Student: The target is a phage head-tail adaptor from Actinomycetes: MASLGSMRTTIDLIQPTVVRDKAGFTTTRDEVKATVRAQIEVRHASSAWVNRAAYSKADVLFRIRSFPGLSVTTDMEISGPDGRYVIDAVEVIGRYVEILAHQITPEGR

The starting design is a 68-residue minibinder: ESEMLRLLRSFLEELLRRGELGMRQKEIIARFRPVAEAEGVPLTAEQEEEANREAFRFRVREFRRANQ

Predicted starting complex, target first:
Amino acid sequence: MASLGSMRTTIDLIQPTVVRDKAGFTTTRDEVKATVRAQIEVRHASSAWVNRAAYSKADVLFRIRSFPGLSVTTDMEISGPDGRYVIDAVEVIGRYVEILAHQITPEGR
Amino acid sequence: ESEMLRLLRSFLEELLRRGELGMRQKEIIARFRPVAEAEGVPLTAEQEEEANREAFRFRVREFRRANQ
């Protein structure tokens, strides 16, 4: 199925991991769990999502193919060509995984 | 359709009206659970899975409708 034209975007599924260095400071290390092709639908934040819009650039719906052994969770994030996304919800639907997410700004703004 | 699903739809429509549909799905279910219990419908693990699926489908419909 080639609808949306849109299994064309490569994204990384990221698991952020908090690690502590020898000085006691904590940092976040990104583990790439998978690199996949995705269909992407993008829109600006709506009233339904307004409560988190302070640092959100866009809301998105990703669709990827389901793979054995891949479990996408809301603790993960997505890195794509246009930046970083926080995952809000995930559902497996047949051979696909649909992911609701919102874009964050890597710099403080 | 089950009473759980009717309660869930009502709950999700309230979140929509309040502009709170964009929270993480785990939080949506965590906030729904006590509402269901108060209405006499405590959630089994299977019902939580069903609620999770229905909440996701509701949010996708609203995402796509808002994209108009």

Tutor: All structures and binding changes here are computational predictions rather than experimental observations.

Student: The first variant carries R18→A and R59→I. Binder R18, in helix 1, has no steady target contact, while R59, in helix 3, grazes target W49, D88, A89 and L100. How does it bind compared with the start?

Tutor: It is predicted to bind more weakly, so the start is kept. I59 rests against target L100, and binder L21, R24 and N67 gain contacts, so the contacts don't explain the loss.

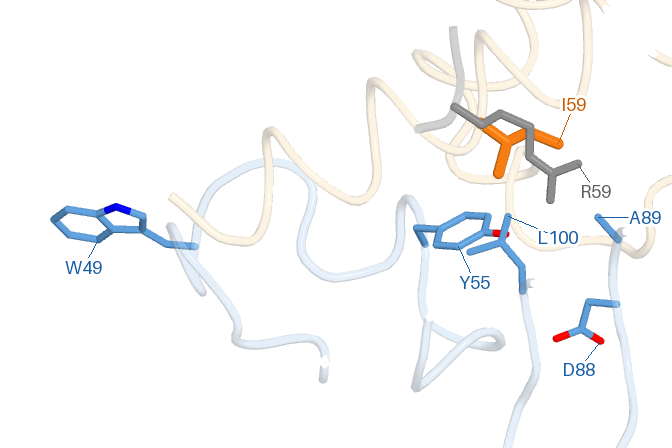
R59→I near target D88, A89 and L100, with the old side chain gray, the new one orange and target residues blue. These views use one predicted model apiece and draw its polar contacts as dashes; only those that persist from model to model count as bonds in the text.

Student: How do the loop mutations M23→R, R24→K and L43→F look for binding? Of the old residues, only R24 reaches the target, brushing its T74, V86, I87 and D88.

Tutor: Promising: predicted binding improves, making this the best design so far. R23 forms a salt bridge with target D59 and lies against target D88 and H102. K24 hydrogen-bonds to the backbone of target I87, while F43 makes no steady contact. A positive charge plausibly suits these acidic neighbors, but no mutation is tested alone.

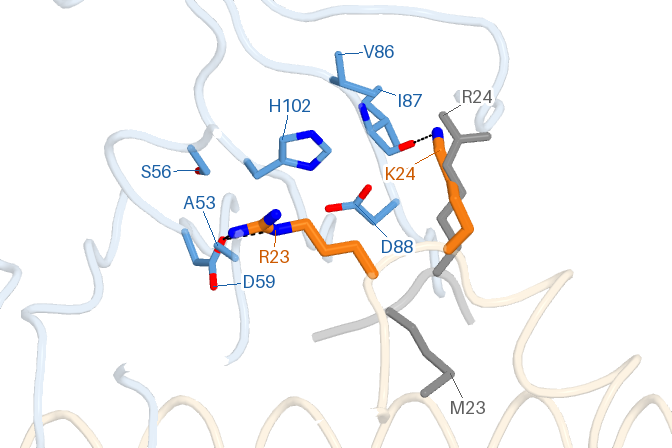
R24→K and M23→R near target D59, I87, D88 and H102.

Student: Binder F56, in helix 3, sits against target A89, V90, E91, E98 and L100, whereas E62 has no stable contact. Where does a variant with F56→L and E62→F rank against the best design so far?

Tutor: Far below it in predicted binding, and it is dropped. No reliable bound structure emerges. Leucine may be too small to cover the strand surface under the phenylalanine ring, though E62→F could contribute.

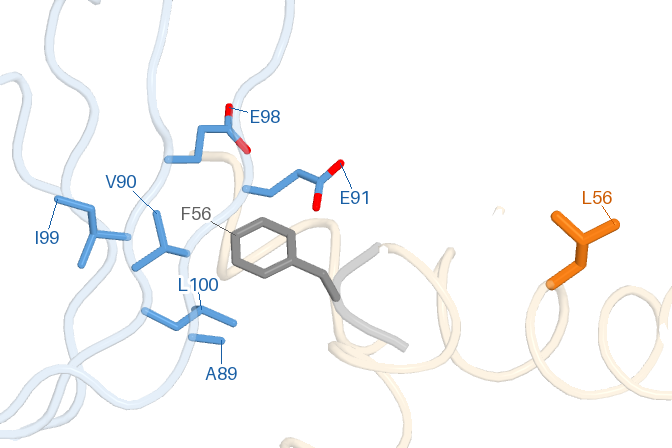
F56→L, with the variant laid onto the earlier design's pose, near target A89, V90, E91, E98 and L100.

Student: What is the net effect of R23→M, F56→N and R64→S? They replace that ring and two binder salt bridges, from R23 to target D59 and from R64, in helix 3, to target E41.

Tutor: A large net loss in computed binding, so none is kept. The binder cannot be placed with confidence. Losing a broad nonpolar contact along with both charge pairs is a likely cause.

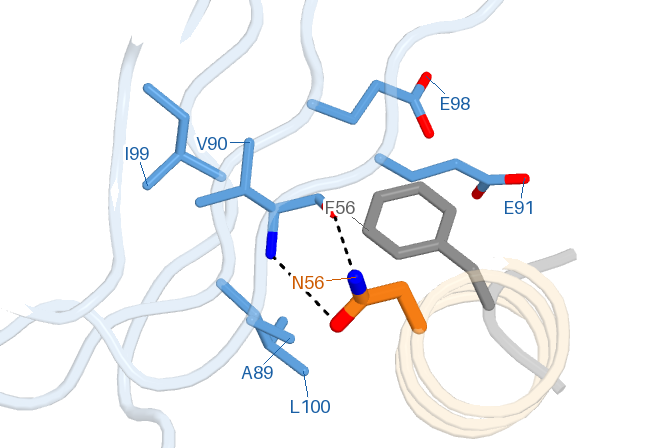
F56→N near target A89, V90, E91, E98 and L100.

Student: What happens with R23→Y and N67→W? Binder R23 pairs with target D59. N67, late in helix 3, leans on target R43 and hydrogen-bonds to the backbone of target V42 and H44.

Tutor: Binding is expected to deteriorate sharply, and the variant is set aside. Y23 only skims target D88, W67 lies against target E41 and V42, and K24 moves its backbone bond from target I87 to T74. The rings apparently fail to repay the lost polar interactions.

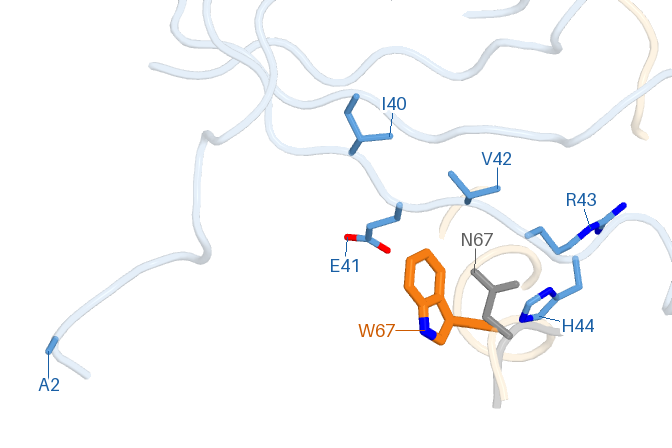
N67→W near target E41, V42, R43 and H44.

Student: In helix 3, binder R53 rests on target E91, and R65 has no lasting contact. How does a variant with R53→F and R65→M bind by comparison?

Tutor: Far more weakly, the prediction says, so both arginines stay. With no trustworthy pose, contacts cannot explain why. A rigid ring may fit poorly beside target E91, or losing two positive charges may matter.

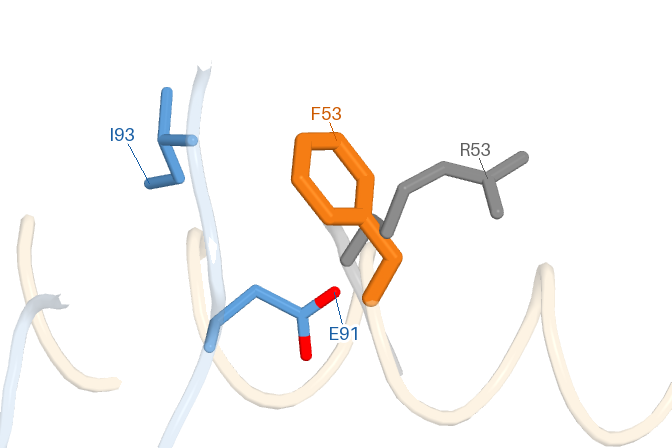
R53→F near target E91 and I93.

Student: How do K26→D and R59→M look? Binder K26, in helix 2, has no steady contact, and R59 now lies against target L100.

Tutor: Favorable: modelled binding improves, and this becomes the best design so far. M59 settles on target A89, and D26 grazes target T74. Binder L16 gains contact with target Y55, F63 with target A58, and Q25 bonds to the backbone of target V90, although R23 loses its salt bridge. Methionine may suit this nonpolar spot, but the earlier isoleucine variant fared worse, so hydrophobicity is no guarantee, and D26 may share the credit.

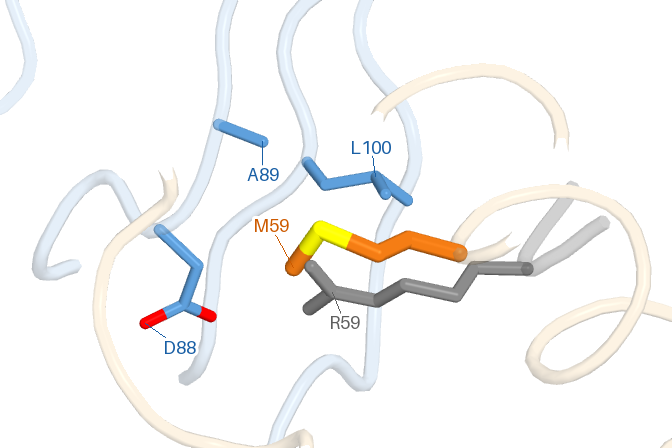
R59→M near target D88, A89 and L100.

Student: Binder V60 and A66, in helix 3, touch the target at L100 and at R43 and W49 respectively, and the terminal Q68 brushes target S46. How does a variant with V60→I, A66→L and Q68→N rank?

Tutor: Far below the best design so far in the predictions, so it is discarded. I60 reaches target L61 as well as L100, but L66 keeps only target R43, and N68 has no steady contact. Position 66 may need a small side chain, though this variant doesn't isolate it.

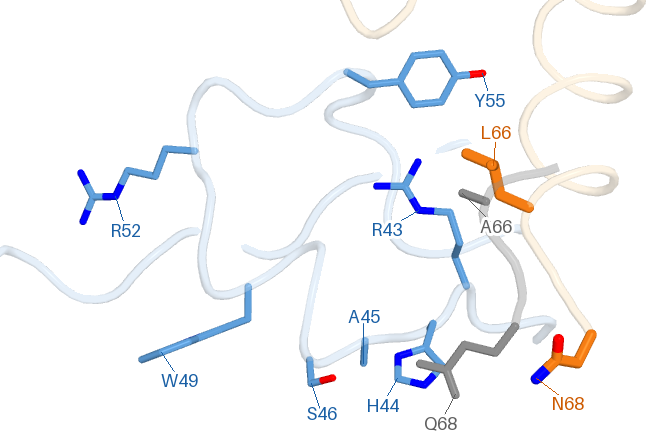
A66→L and Q68→N near target R43, S46 and W49.

Student: What is the net effect of G19→E, L21→R and Q68→E? All are in binder loops, with G19 grazing target A54, L21 resting on target Y55 and Q68 grazing target S46.

Tutor: Essentially no net effect is predicted, and they are not carried forward. Neither glutamate holds a contact, R21 lies against target A54, and binder M59 picks up target Y55. These peripheral positions seem to tolerate charge.

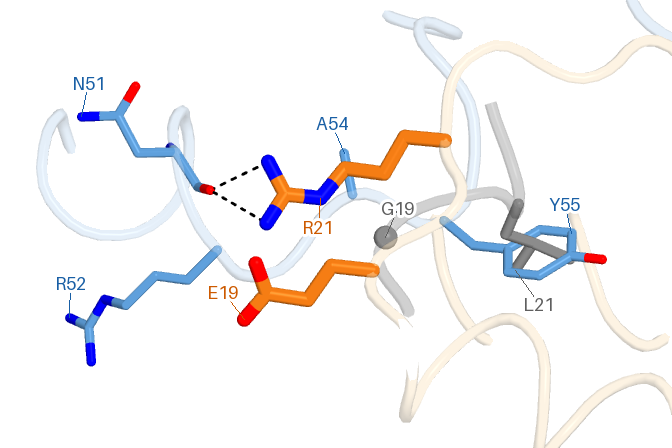
L21→R and G19→E, with the old binder laid onto the new pose, near target A54 and Y55.

Student: What happens with F56→I and N67→D? Binder F56 still covers the patch around target A89 and L100, while N67 touches target R43 and bonds to the backbone of target H44.

Tutor: Predicted binding falls steeply, so neither is kept. No dependable pose is found. Branched isoleucine probably cannot replace a flat ring, and aspartate lacks asparagine's side-chain hydrogen-bond donor.

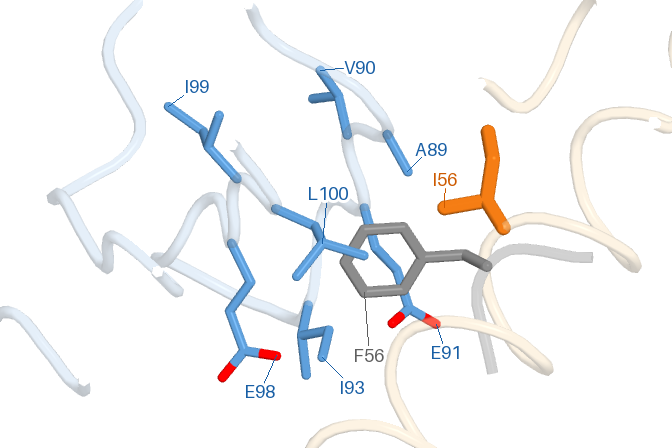
F56→I near target A89, V90, E91, E98 and L100.

Student: Binder L16, in helix 1, meets target Y55, and M59 meets target A89. How does a variant with L16→I and M59→S bind?

Tutor: Much more weakly than the best design so far, by prediction, and it is dropped. I16 loses target Y55, and S59 only brushes target L100. Serine is probably too short and polar, and isoleucine's different branching may limit its reach.

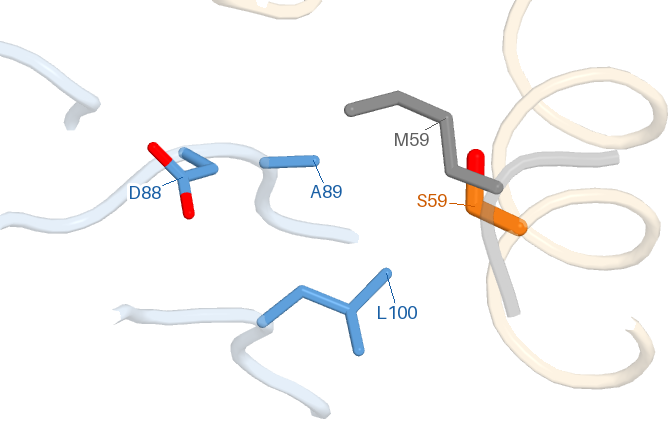
M59→S near target D88, A89 and L100.

Student: How do K24→D and F56→R look? Binder K24 bonds to the backbone of target T74, and F56 occupies its patch on the target's strands.

Tutor: Very poor: computed binding drops heavily, and both are left behind. There is no credible pose. Despite target E91 and E98 nearby, the patch seems to favor a nonpolar ring over a positive charge, and D24 might be repelled by target D88.

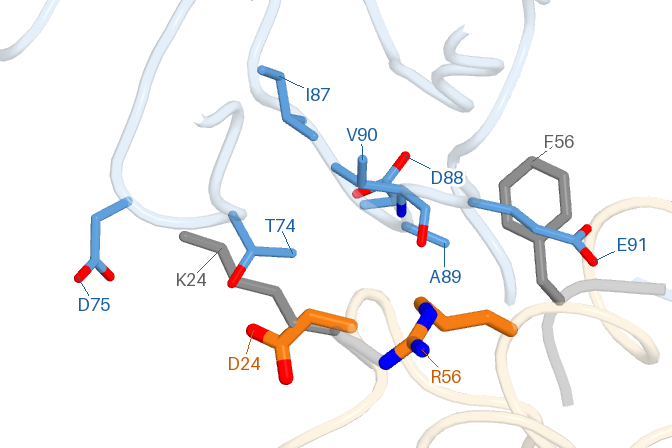
F56→R and K24→D near target T74, D88, A89 and E91.

Student: Binder R53 contacts target E91, and binder V60 contacts target L100. Where does a variant with R53→L and V60→L rank?

Tutor: Above the best design so far in predicted binding, so it takes over. L53 nestles against target E91 and I93, and its backbone hydrogen-bonds to that glutamate. L60 spans target L61 and L100. Binder Q25 also bonds to target E91, and F56 reaches target I93. The leucines plausibly extend the nonpolar surface around F56, though neither can be credited alone.

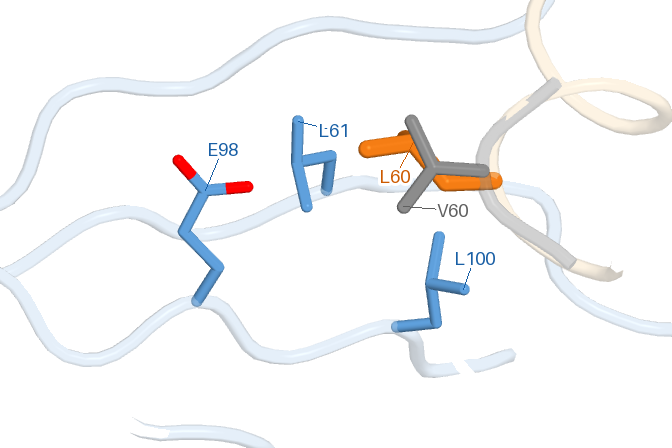
V60→L near target L61, E98 and L100.

Student: What is the net effect of D26→M, E62→R and R64→E? Binder D26 and E62 lightly touch target T74 and W49 respectively, and R64 pairs with target E41.

Tutor: A large predicted loss in binding, so nothing changes. The pose is too uncertain to read, but putting a negative charge opposite target E41 is a likely contributor.

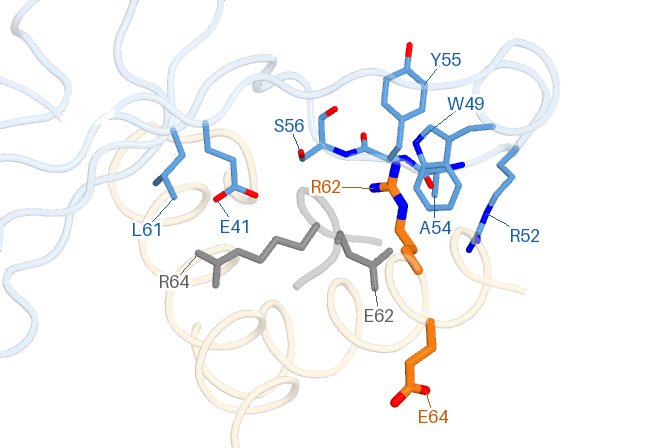
R64→E and E62→R, with the variant laid onto the earlier design's pose, near target E41, W49 and R52.

Student: What happens with L16→I and R64→K, where the old residues engage target Y55 and E41 respectively?

Tutor: Binding is expected to weaken, and neither is adopted. K64 keeps the salt bridge, but I16 merely skims target R52 and Y55, and binder R65 loses its contact with target W49. Both variants with I16 loosen the tyrosine contact, which suggests leucine fits better, though lysine may also carry a cost.

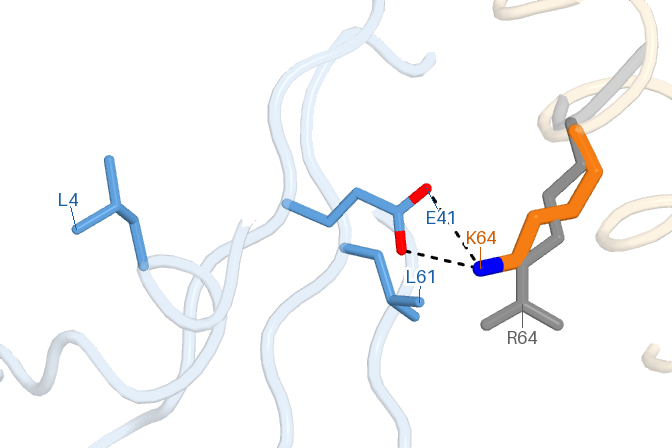
R64→K near target E41 and L61.

Student: Binder F56 covers its patch, now including target I93, and R65 lies on target W49, near the like charge of target R52. How does a variant with F56→Y and R65→I bind?

Tutor: It is predicted to bind far more weakly and is not kept. The binder shifts: Y56 meets target I40 and D82 and hydrogen-bonds to target Y85, I65 has no steady contact, and the bonds to target V90 and E91 disappear. The original patch may not accommodate the added hydroxyl, though R65→I could also matter.

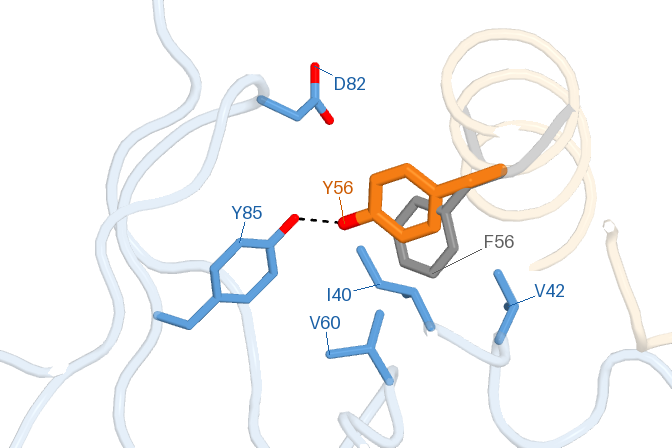
F56→Y, with the old binder laid onto the new pose, near target I40, D82 and Y85.

Student: Which design is best overall?

Tutor: The one carrying M23→R, R24→K, K26→D, L43→F, R53→L, R59→M and V60→L. It is predicted to bind far better than the start, with a confidently modelled interface: ESEMLRLLRSFLEELLRRGELGRKQDEIIARFRPVAEAEGVPFTAEQEEEANLEAFRFMLREFRRANQ

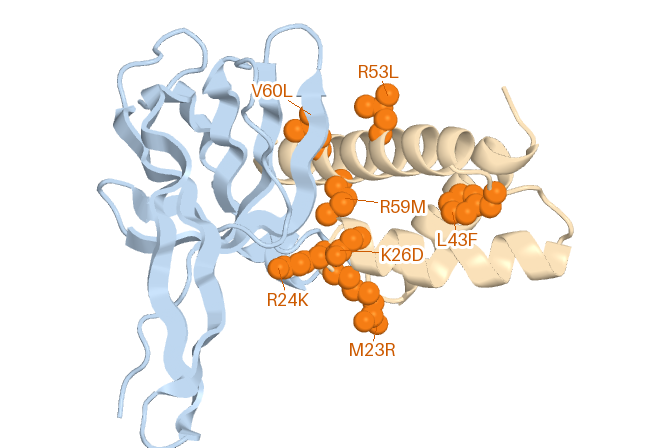
The final complex, with the target pale blue, the binder pale orange and side chains that differ from the start as orange spheres.

Student: So what does this target want from a binder?

Tutor: The predictions favor a nonpolar face on binder helix 3 laid across the target's strands. F56 is central, supported by L53, M59 and L60, while F63 covers the region around target D59 and L61. Binder L16 adds packing against target Y55, and the small A66 fits against target R43 and W49.

Around that core, they favor polar partners: R64 for target E41, N67 for the backbone of target V42 and H44, K24 for the backbone of target T74, and Q25 for target D88, V90 and E91.

They disfavor replacing binder F56, since every variant doing so fares far worse, even with tyrosine. Other binder changes to be wary of are isoleucine at 16, a ring at 53, serine at 59, negative charge at 64, bulk at 66 and losing asparagine at 67. Each came with other mutations, so these cautions remain inferences.